A helical minibinder against NusG

The starting design was a 71-residue minibinder whose three helices lay against the transcription termination/antitermination protein NusG from a PVC group bacterium. All structures and binding effects described here were predicted by computation, and none was measured in a laboratory.

Target sequence: MPKQWFILHALSGHELKVQKNIASRVQQEEMEDLIGEVLIPSEKVSEVKQGRKTTVNRKFFPGYLLINISLYNDDKSVNAEAWTFIQNTPGVIGFLGGDRPPAMSDEEVNAIVNQIEEKKEVVAPKVMFEPGETVKVTDGPFTSSSGIIDEVDPERGVLKVLVSVFGREAPVELEYWQVERSAE

Starting binder: SDEVARILIEEFRRVRERYRESARRNGRPPDPNLERAIDEAIEGLREHPSEFVYSFAMMLIRVVERVIENQ

Structure prediction before any mutation:
Amino acid sequence: MPKQWFILHALSGHELKVQKNIASRVQQEEMEDLIGEVLIPSEKVSEVKQGRKTTVNRKFFPGYLLINISLYNDDKSVNAEAWTFIQNTPGVIGFLGGDRPPAMSDEEVNAIVNQIEEKKEVVAPKVMFEPGETVKVTDGPFTSSSGIIDEVDPERGVLKVLVSVFGREAPVELEYWQVERSAE
Amino acid sequence: SDEVARILIEEFRRVRERYRESARRNGRPPDPNLERAIDEAIEGLREHPSEFVYSFAMMLIRVVERVIENQ
Repeated sequence: MPKQWFILHALSGHELKVQKNIASRVQQEEMEDLIGEVLIPSEKVSEVKQGRKTTVNRKFFPGYLLINISLYNDDKSVNAEAWTFIQNTPGVIGFLGGDRPPAMSDEEVNAIVNQIEEKKEVVAPKVMFEPGETVKVTDGPFTSSSGIIDEVDPERGVLKVLVSVFGREAPVELEYWQVERSAE
Repeated sequence: SDEVARILIEEFRRVRERYRESARRNGRPPDPNLERAIDEAIEGLREHPSEFVYSFAMMLIRVVERVIENQ
């Protein structure tokens, strides 16, 4: 089975130790065929001071890691070698989902990983938005959602967009570059 | 953004109840790690809402839904 992404729960504050322990043991035990990357979900925030960039890491959910691992065999049984390797890691509590952890989709992984990357400056298009227009969100947690513009603030270059979140509408402040007009 | 956090917290409560009902019907005790993750996500939504917290919360809700479907 190919490697898939899973959520791993670890003791809070032990995320880096768990990440390093797994990486070291994967190489020592030649487990690269079963176990890939371990990521700590964190946001890198860039600051610019007098033309210098400084990057700091901010964690938002202590005790959680993402792991790329071939956890299931072709017959959908749990791969005991992979499972035992992870369960024996000091500081690991377990996989989220019990004895049948679900894999994350590629979209879910990319959404979290893309939040780690520094945002690039984007030149906003010269398109003027009006309240009532339908837009598609192209950046942030609501990427791919459609929404209806509720308010426009052209002086600040921001929109209040009503986006659908689990079947309910929520107002979200978005910048012009984070949306695109629906092609109609 | 308070509305997004409110919606996500309400969705967590709904999906946790569905998870507990499904676990009971299938004779499986709820996974305490999953229950703790839900609690921590709700706390993060209340105390430190951000785009990253929203992304993680929405992903975790979907993971819980997959756990329910697999039971």

Binder helix 1 ran along target Val165 to Pro171, and helix 2 met target His9, Tyr64 and Leu96. Helix 3 covered a largely hydrophobic surface including target Phe60, Phe61, Pro102, Ile112, Pro141 and Phe142. Each design added binder mutations to the reference, the best sequence up to that point, and was compared with it.

Design 1 combined p.Arg28Lys and p.Glu51Pro, and predicted affinity was essentially unchanged. Lys28 only grazed target Asp99, formerly a salt-bridge partner. Pro51 still rested on target Pro141 but could not pair with target Lys119. Neither ion pair seemed essential, and the reference stayed.

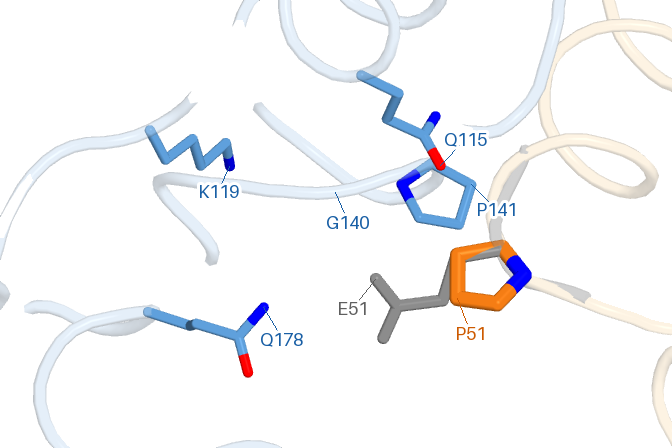
Binder p.Glu51Pro near target Lys119 and Pro141, with the old side chain gray, the new one orange and target residues blue. The close-ups each come from a single predicted structure, whose polar contacts are dashed; the text goes by what most predictions agree on, which may be fewer bonds.

With p.Glu3Tyr and p.Ile61Glu, design 2 was predicted to bind worse and was dropped. Tyr3 kept target Ala170 but lost Pro171. Glu61 put a carboxylate against target Phe166, and binder Met58 lost contact with that ring. A charge on this nonpolar surface was plausibly costly, though neither mutation was tried alone.

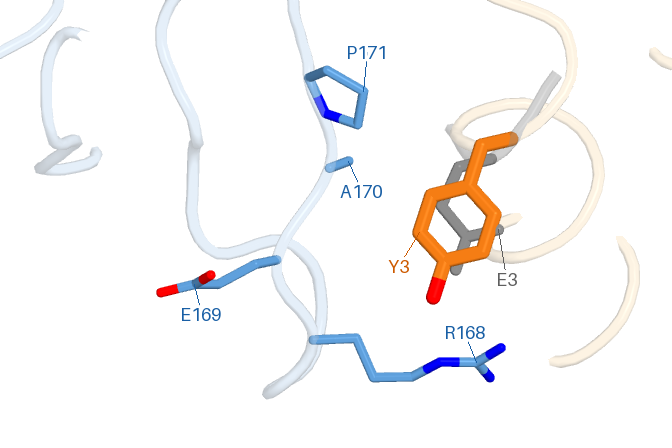
Binder p.Glu3Tyr beside target Ala170 and Pro171.

In design 3, p.Arg6Glu and p.Glu10Asp had a neutral predicted effect and were not retained. Glu6 removed a positive charge from beside target Arg168 but hardly touched it, while the shorter Asp10 preserved the salt bridge to that arginine. Relieving the apparent repulsion brought no evident benefit.

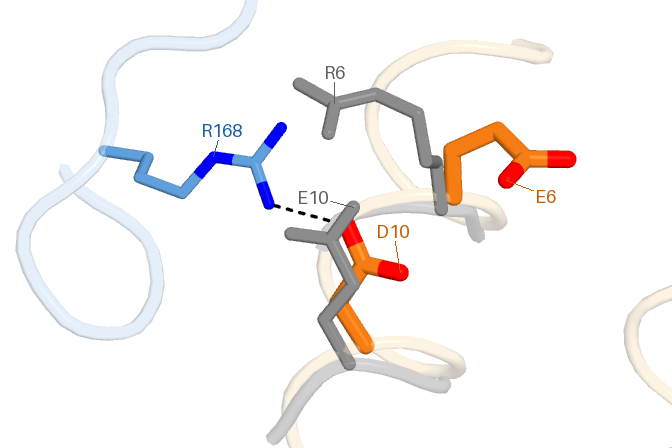
Binder p.Arg6Glu and p.Glu10Asp around target Arg168.

Design 4 carried p.Val53Pro and p.Arg66Ile and was predicted to bind about as well as the reference, which remained. Pro53 kept target Phe60 and exchanged Phe61 for Gln115. Ile66 stayed on target Pro102, trading a salt bridge with Glu108 for packing on Leu96. The whole binder shifted, with gains along helix 3 perhaps offsetting losses along helix 2.

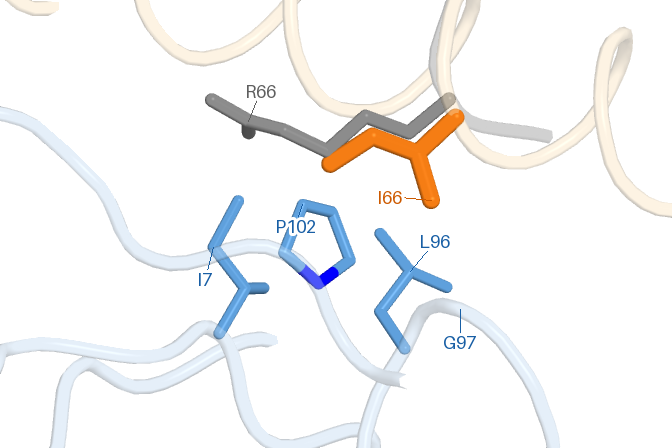
Binder p.Arg66Ile near target Leu96 and Pro102, with the old binder laid onto the new pose.

The mutations of design 5, p.Arg28Asn and p.Ala41Ile, left predicted affinity level and were set aside. Asn28 gave up the salt bridge to target Asp99 without finding another partner. The bulkier Ile41 reached target Phe60 as well as Phe61, so there appeared to be room for a branched side chain.

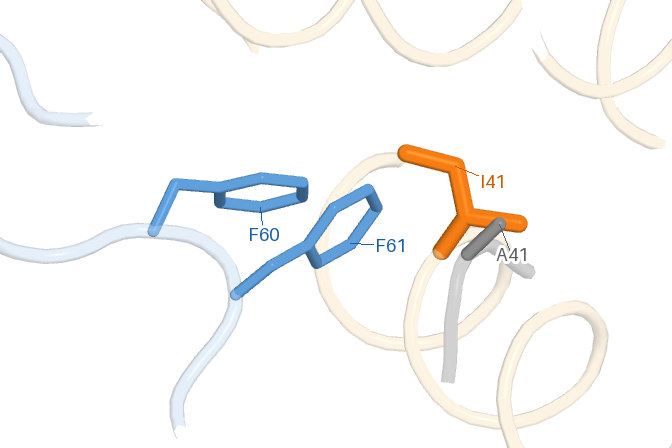
Binder p.Ala41Ile beside target Phe60 and Phe61.

Design 6 introduced p.Asn33Ser and p.Arg36Gln, and its predicted affinity was far higher. Asn33 had only skimmed the target, whereas Ser33 packed against and hydrogen-bonded to target His9, while its backbone bonded to target Tyr64. Gln36 largely withdrew from the histidine, on which Arg36 had lain. The small hydroxyl side chain may have let helix 2 seat more closely, although the two mutations were not separated. This became the reference.

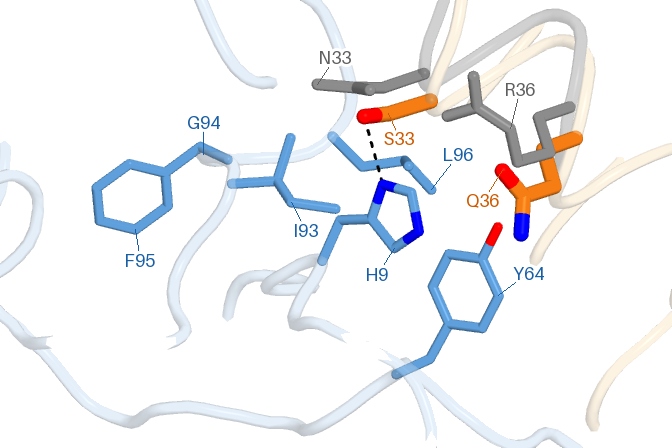
Binder p.Asn33Ser and p.Arg36Gln near target His9, Tyr64 and Leu96.

For design 7, p.Val53Ser and p.Ser55Ala made little predicted difference, and neither was kept. Ser53 touched target Phe60 as valine had. Ala55 lost the hydrogen bond to target Gln115, stayed on Ala111 and added Pro141, suggesting that the bond was replaceable.

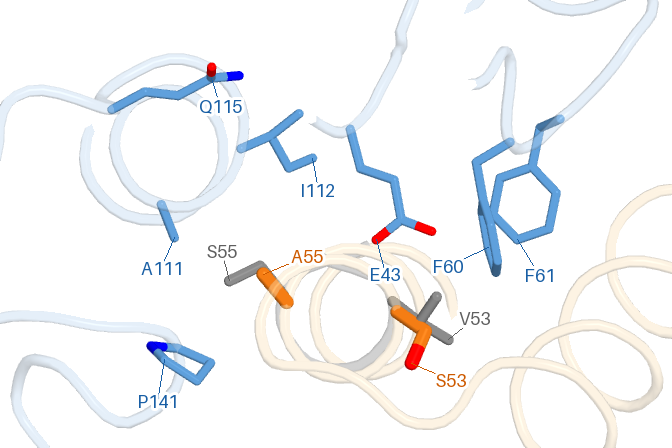
Binder p.Val53Ser and p.Ser55Ala among target Phe60, Ala111, Gln115 and Pro141.

Design 8, with p.Tyr54Trp and p.Ile61Val, was predicted to bind much like the reference and did not replace it. Trp54 covered target Pro141 and Phe142 just as tyrosine had, and Val61 still met target Phe166. Both changes preserved the chemical character of their positions and reached no new partner.

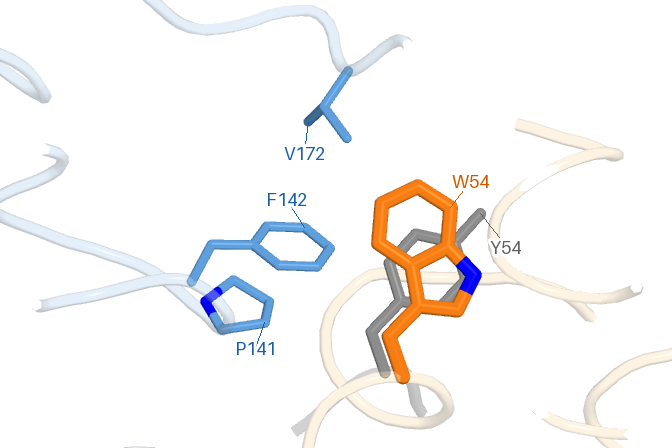
Binder p.Tyr54Trp against target Pro141 and Phe142.

The predicted effect of p.Ser33Asn and p.Tyr54Phe in design 9 was negative, so the reference stood. Asn33 still hydrogen-bonded to target His9, but the backbone bond to target Tyr64 disappeared. Phe54 held target Pro141 and lost Phe142. Together with design 6, this pointed toward serine at position 33, though the second mutation may have contributed.

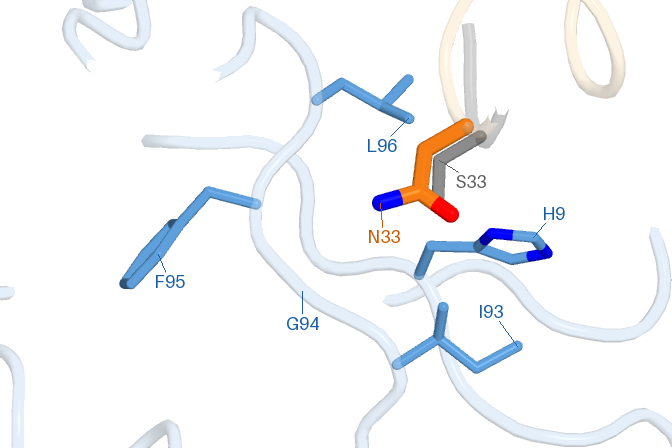
Binder p.Ser33Asn near target His9 and Leu96.

Design 10 paired p.Glu40Asp with p.Glu51Pro and was predicted to bind better. Glu40 had been resting on target Phe61, whereas the shorter Asp40 packed against target Tyr64 and hydrogen-bonded to it. Binder Phe56 also gained contact with that tyrosine, while binder Ser33 lost its backbone bond to it. Pro51 simply kept target Pro141. Since the proline had appeared in design 1 without benefit, aspartate was the likelier cause. Both mutations entered the reference.

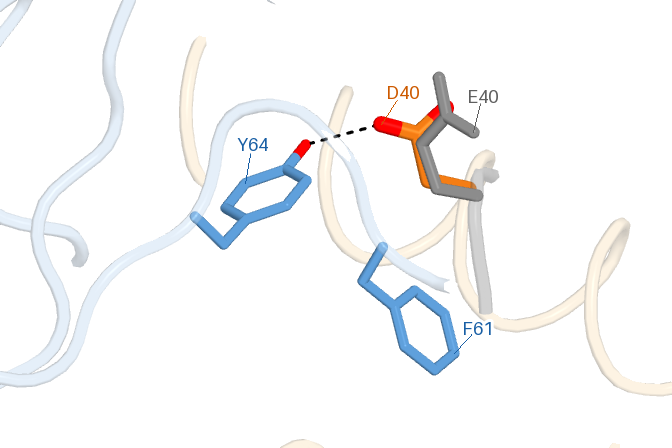
Binder p.Glu40Asp beside target Phe61 and Tyr64.

In design 11, p.Tyr54Phe and p.Met58Phe produced no appreciable change in predicted affinity and were left behind. Phe54 retained both target Pro141 and Phe142 this time. Phe58 added target Val165 to the methionine's partners, but binder Leu8 lost that valine, so packing may merely have been redistributed.

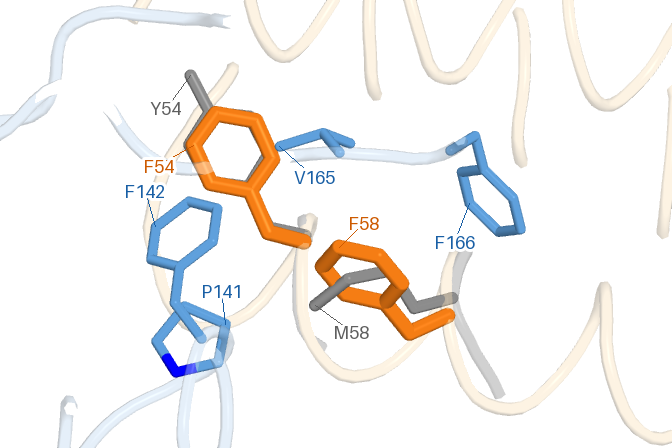
Binder p.Tyr54Phe and p.Met58Phe among target Pro141, Phe142, Val165 and Phe166.

Design 12 brought in p.Leu34Met and p.Val67Leu, with a negligible predicted effect. Met34 took over the hydrophobic contact with target Leu96. The longer Leu67 reached target Gly97 as well as Pro102, while binder Arg66 came off that proline. The reference was unchanged.

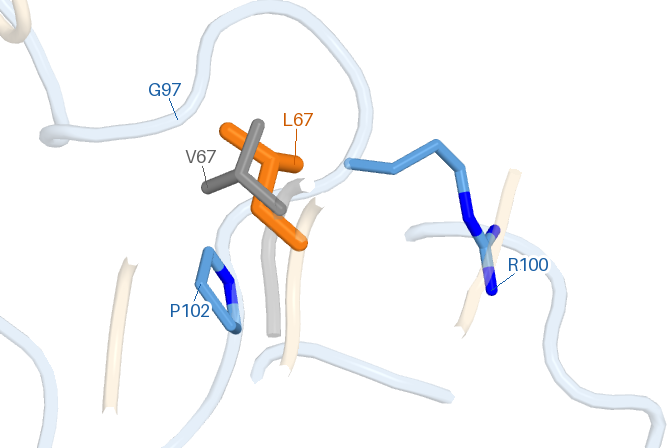
Binder p.Val67Leu near target Gly97 and Pro102.

With p.Glu11Leu and p.Leu60Gly, design 13 had lower predicted affinity and was discarded. Leu11 stayed on target Phe166 but forfeited a salt bridge to target Arg168. Leu60 had lightly touched target Ile7 and Leu96, and glycine made no lasting contact. Binder Ile7 and Leu8 also lost target Val165. Glycine tends to destabilize helices and may have loosened the bundle, but its effect was not isolated.

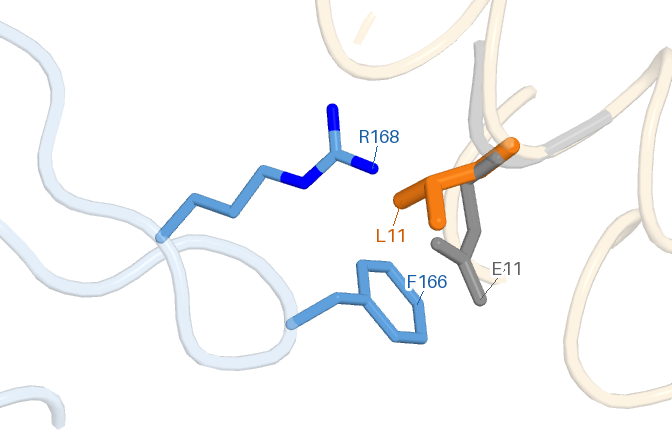
Binder p.Glu11Leu near target Phe166 and Arg168.

Design 14, carrying p.Glu3Val and p.Gln36Lys, was predicted to bind neither better nor worse and was not adopted. Val3 lay on target Ala170 and Pro171 as glutamate had, suggesting that the acid was unnecessary. Lys36 only brushed target His9, against which glutamine had packed.

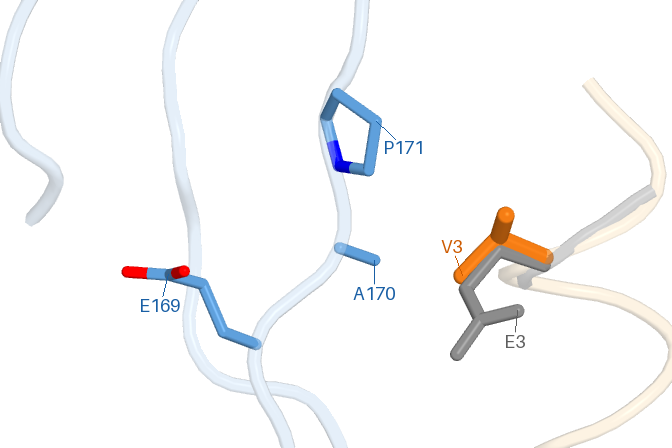
Binder p.Glu3Val beside target Ala170 and Pro171.

For p.Leu8His and p.Glu11Phe in design 15, the predicted effect was positive. His8 kept target Phe166 and exchanged Val165 for Phe142. Phe11 also packed on target Phe166, giving up the salt bridge to Arg168. Elsewhere, binder Leu60 settled against target Ile7 and Phe61, while the binder loop lost its polar links to target Gly97, Gly98 and Asp99. The new rings may have suited the target's phenylalanines, though neither could be credited alone. This design became the reference.

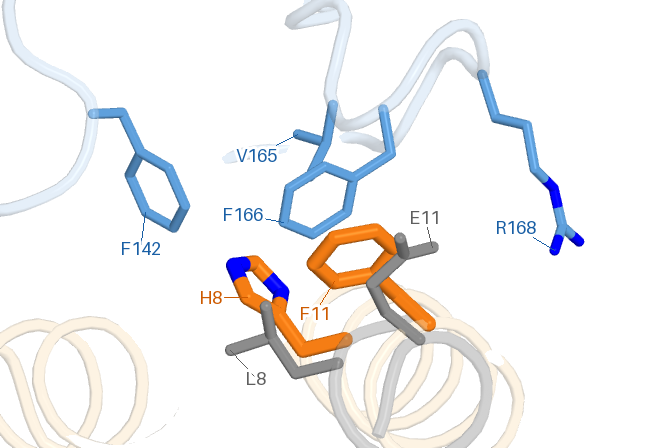
Binder p.Leu8His and p.Glu11Phe among target Phe142, Val165, Phe166 and Arg168.

Design 16 contained p.Phe52Tyr and p.Arg62Lys, and predicted affinity stayed about the same. Tyr52 hydrogen-bonded to the backbone of target Pro41 and Ser42 but lost packing on target Phe60 and Phe61, possibly an even exchange. Lys62 maintained the salt bridge to target Glu108. Neither mutation was carried forward.

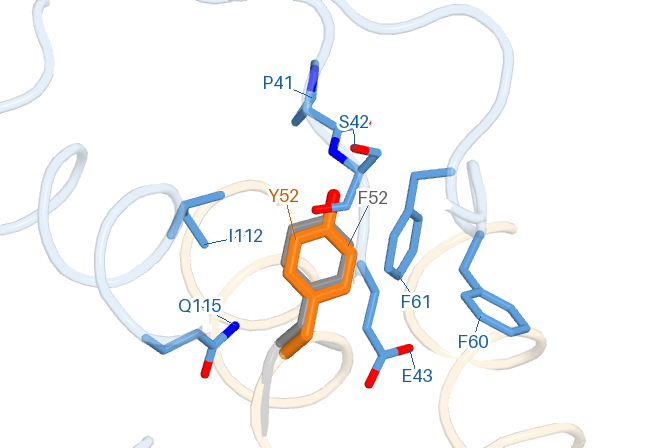
Binder p.Phe52Tyr among target Pro41, Ser42, Phe60 and Phe61.

The best design overall was design 15, which had a confidently modelled interface and was predicted to bind far better than the start. It carried p.Leu8His, p.Glu11Phe, p.Asn33Ser, p.Arg36Gln, p.Glu40Asp and p.Glu51Pro.

Final binder: SDEVARIHIEFFRRVRERYRESARRNGRPPDPSLEQAIDDAIEGLREHPSPFVYSFAMMLIRVVERVIENQ

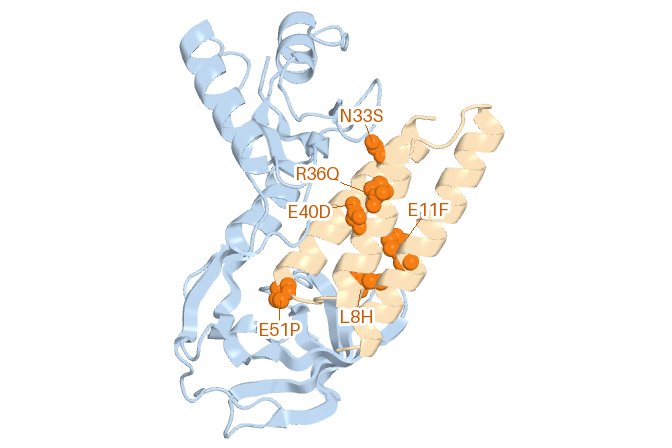
The final complex, with the target pale blue, the binder pale orange and side chains that differ from the start shown as orange spheres.

The predictions favored short polar side chains on binder helix 2, with Ser33 facing target His9 and Asp40 facing target Tyr64. On helix 1, they favored rings at binder positions 8 and 11 against target Phe166, and an acid at position 10 paired with target Arg168. Helix 3 supplied the broad hydrophobic contact: aromatics at binder positions 52, 54 and 56 covered the target surfaces around Pro41, Phe61 and Pro141, and binder Met59, Leu60 and Val63 gathered on target Ile7. A basic residue at binder position 62 complemented target Glu108.

Extra bulk or additional hydrogen bonds did not reliably raise predicted affinity, and the salt bridge to target Asp99 appeared dispensable. The predictions argued against a charge at binder position 61, glycine at 60 and a return to asparagine at 33, although each was seen to lower predicted affinity only alongside a second mutation.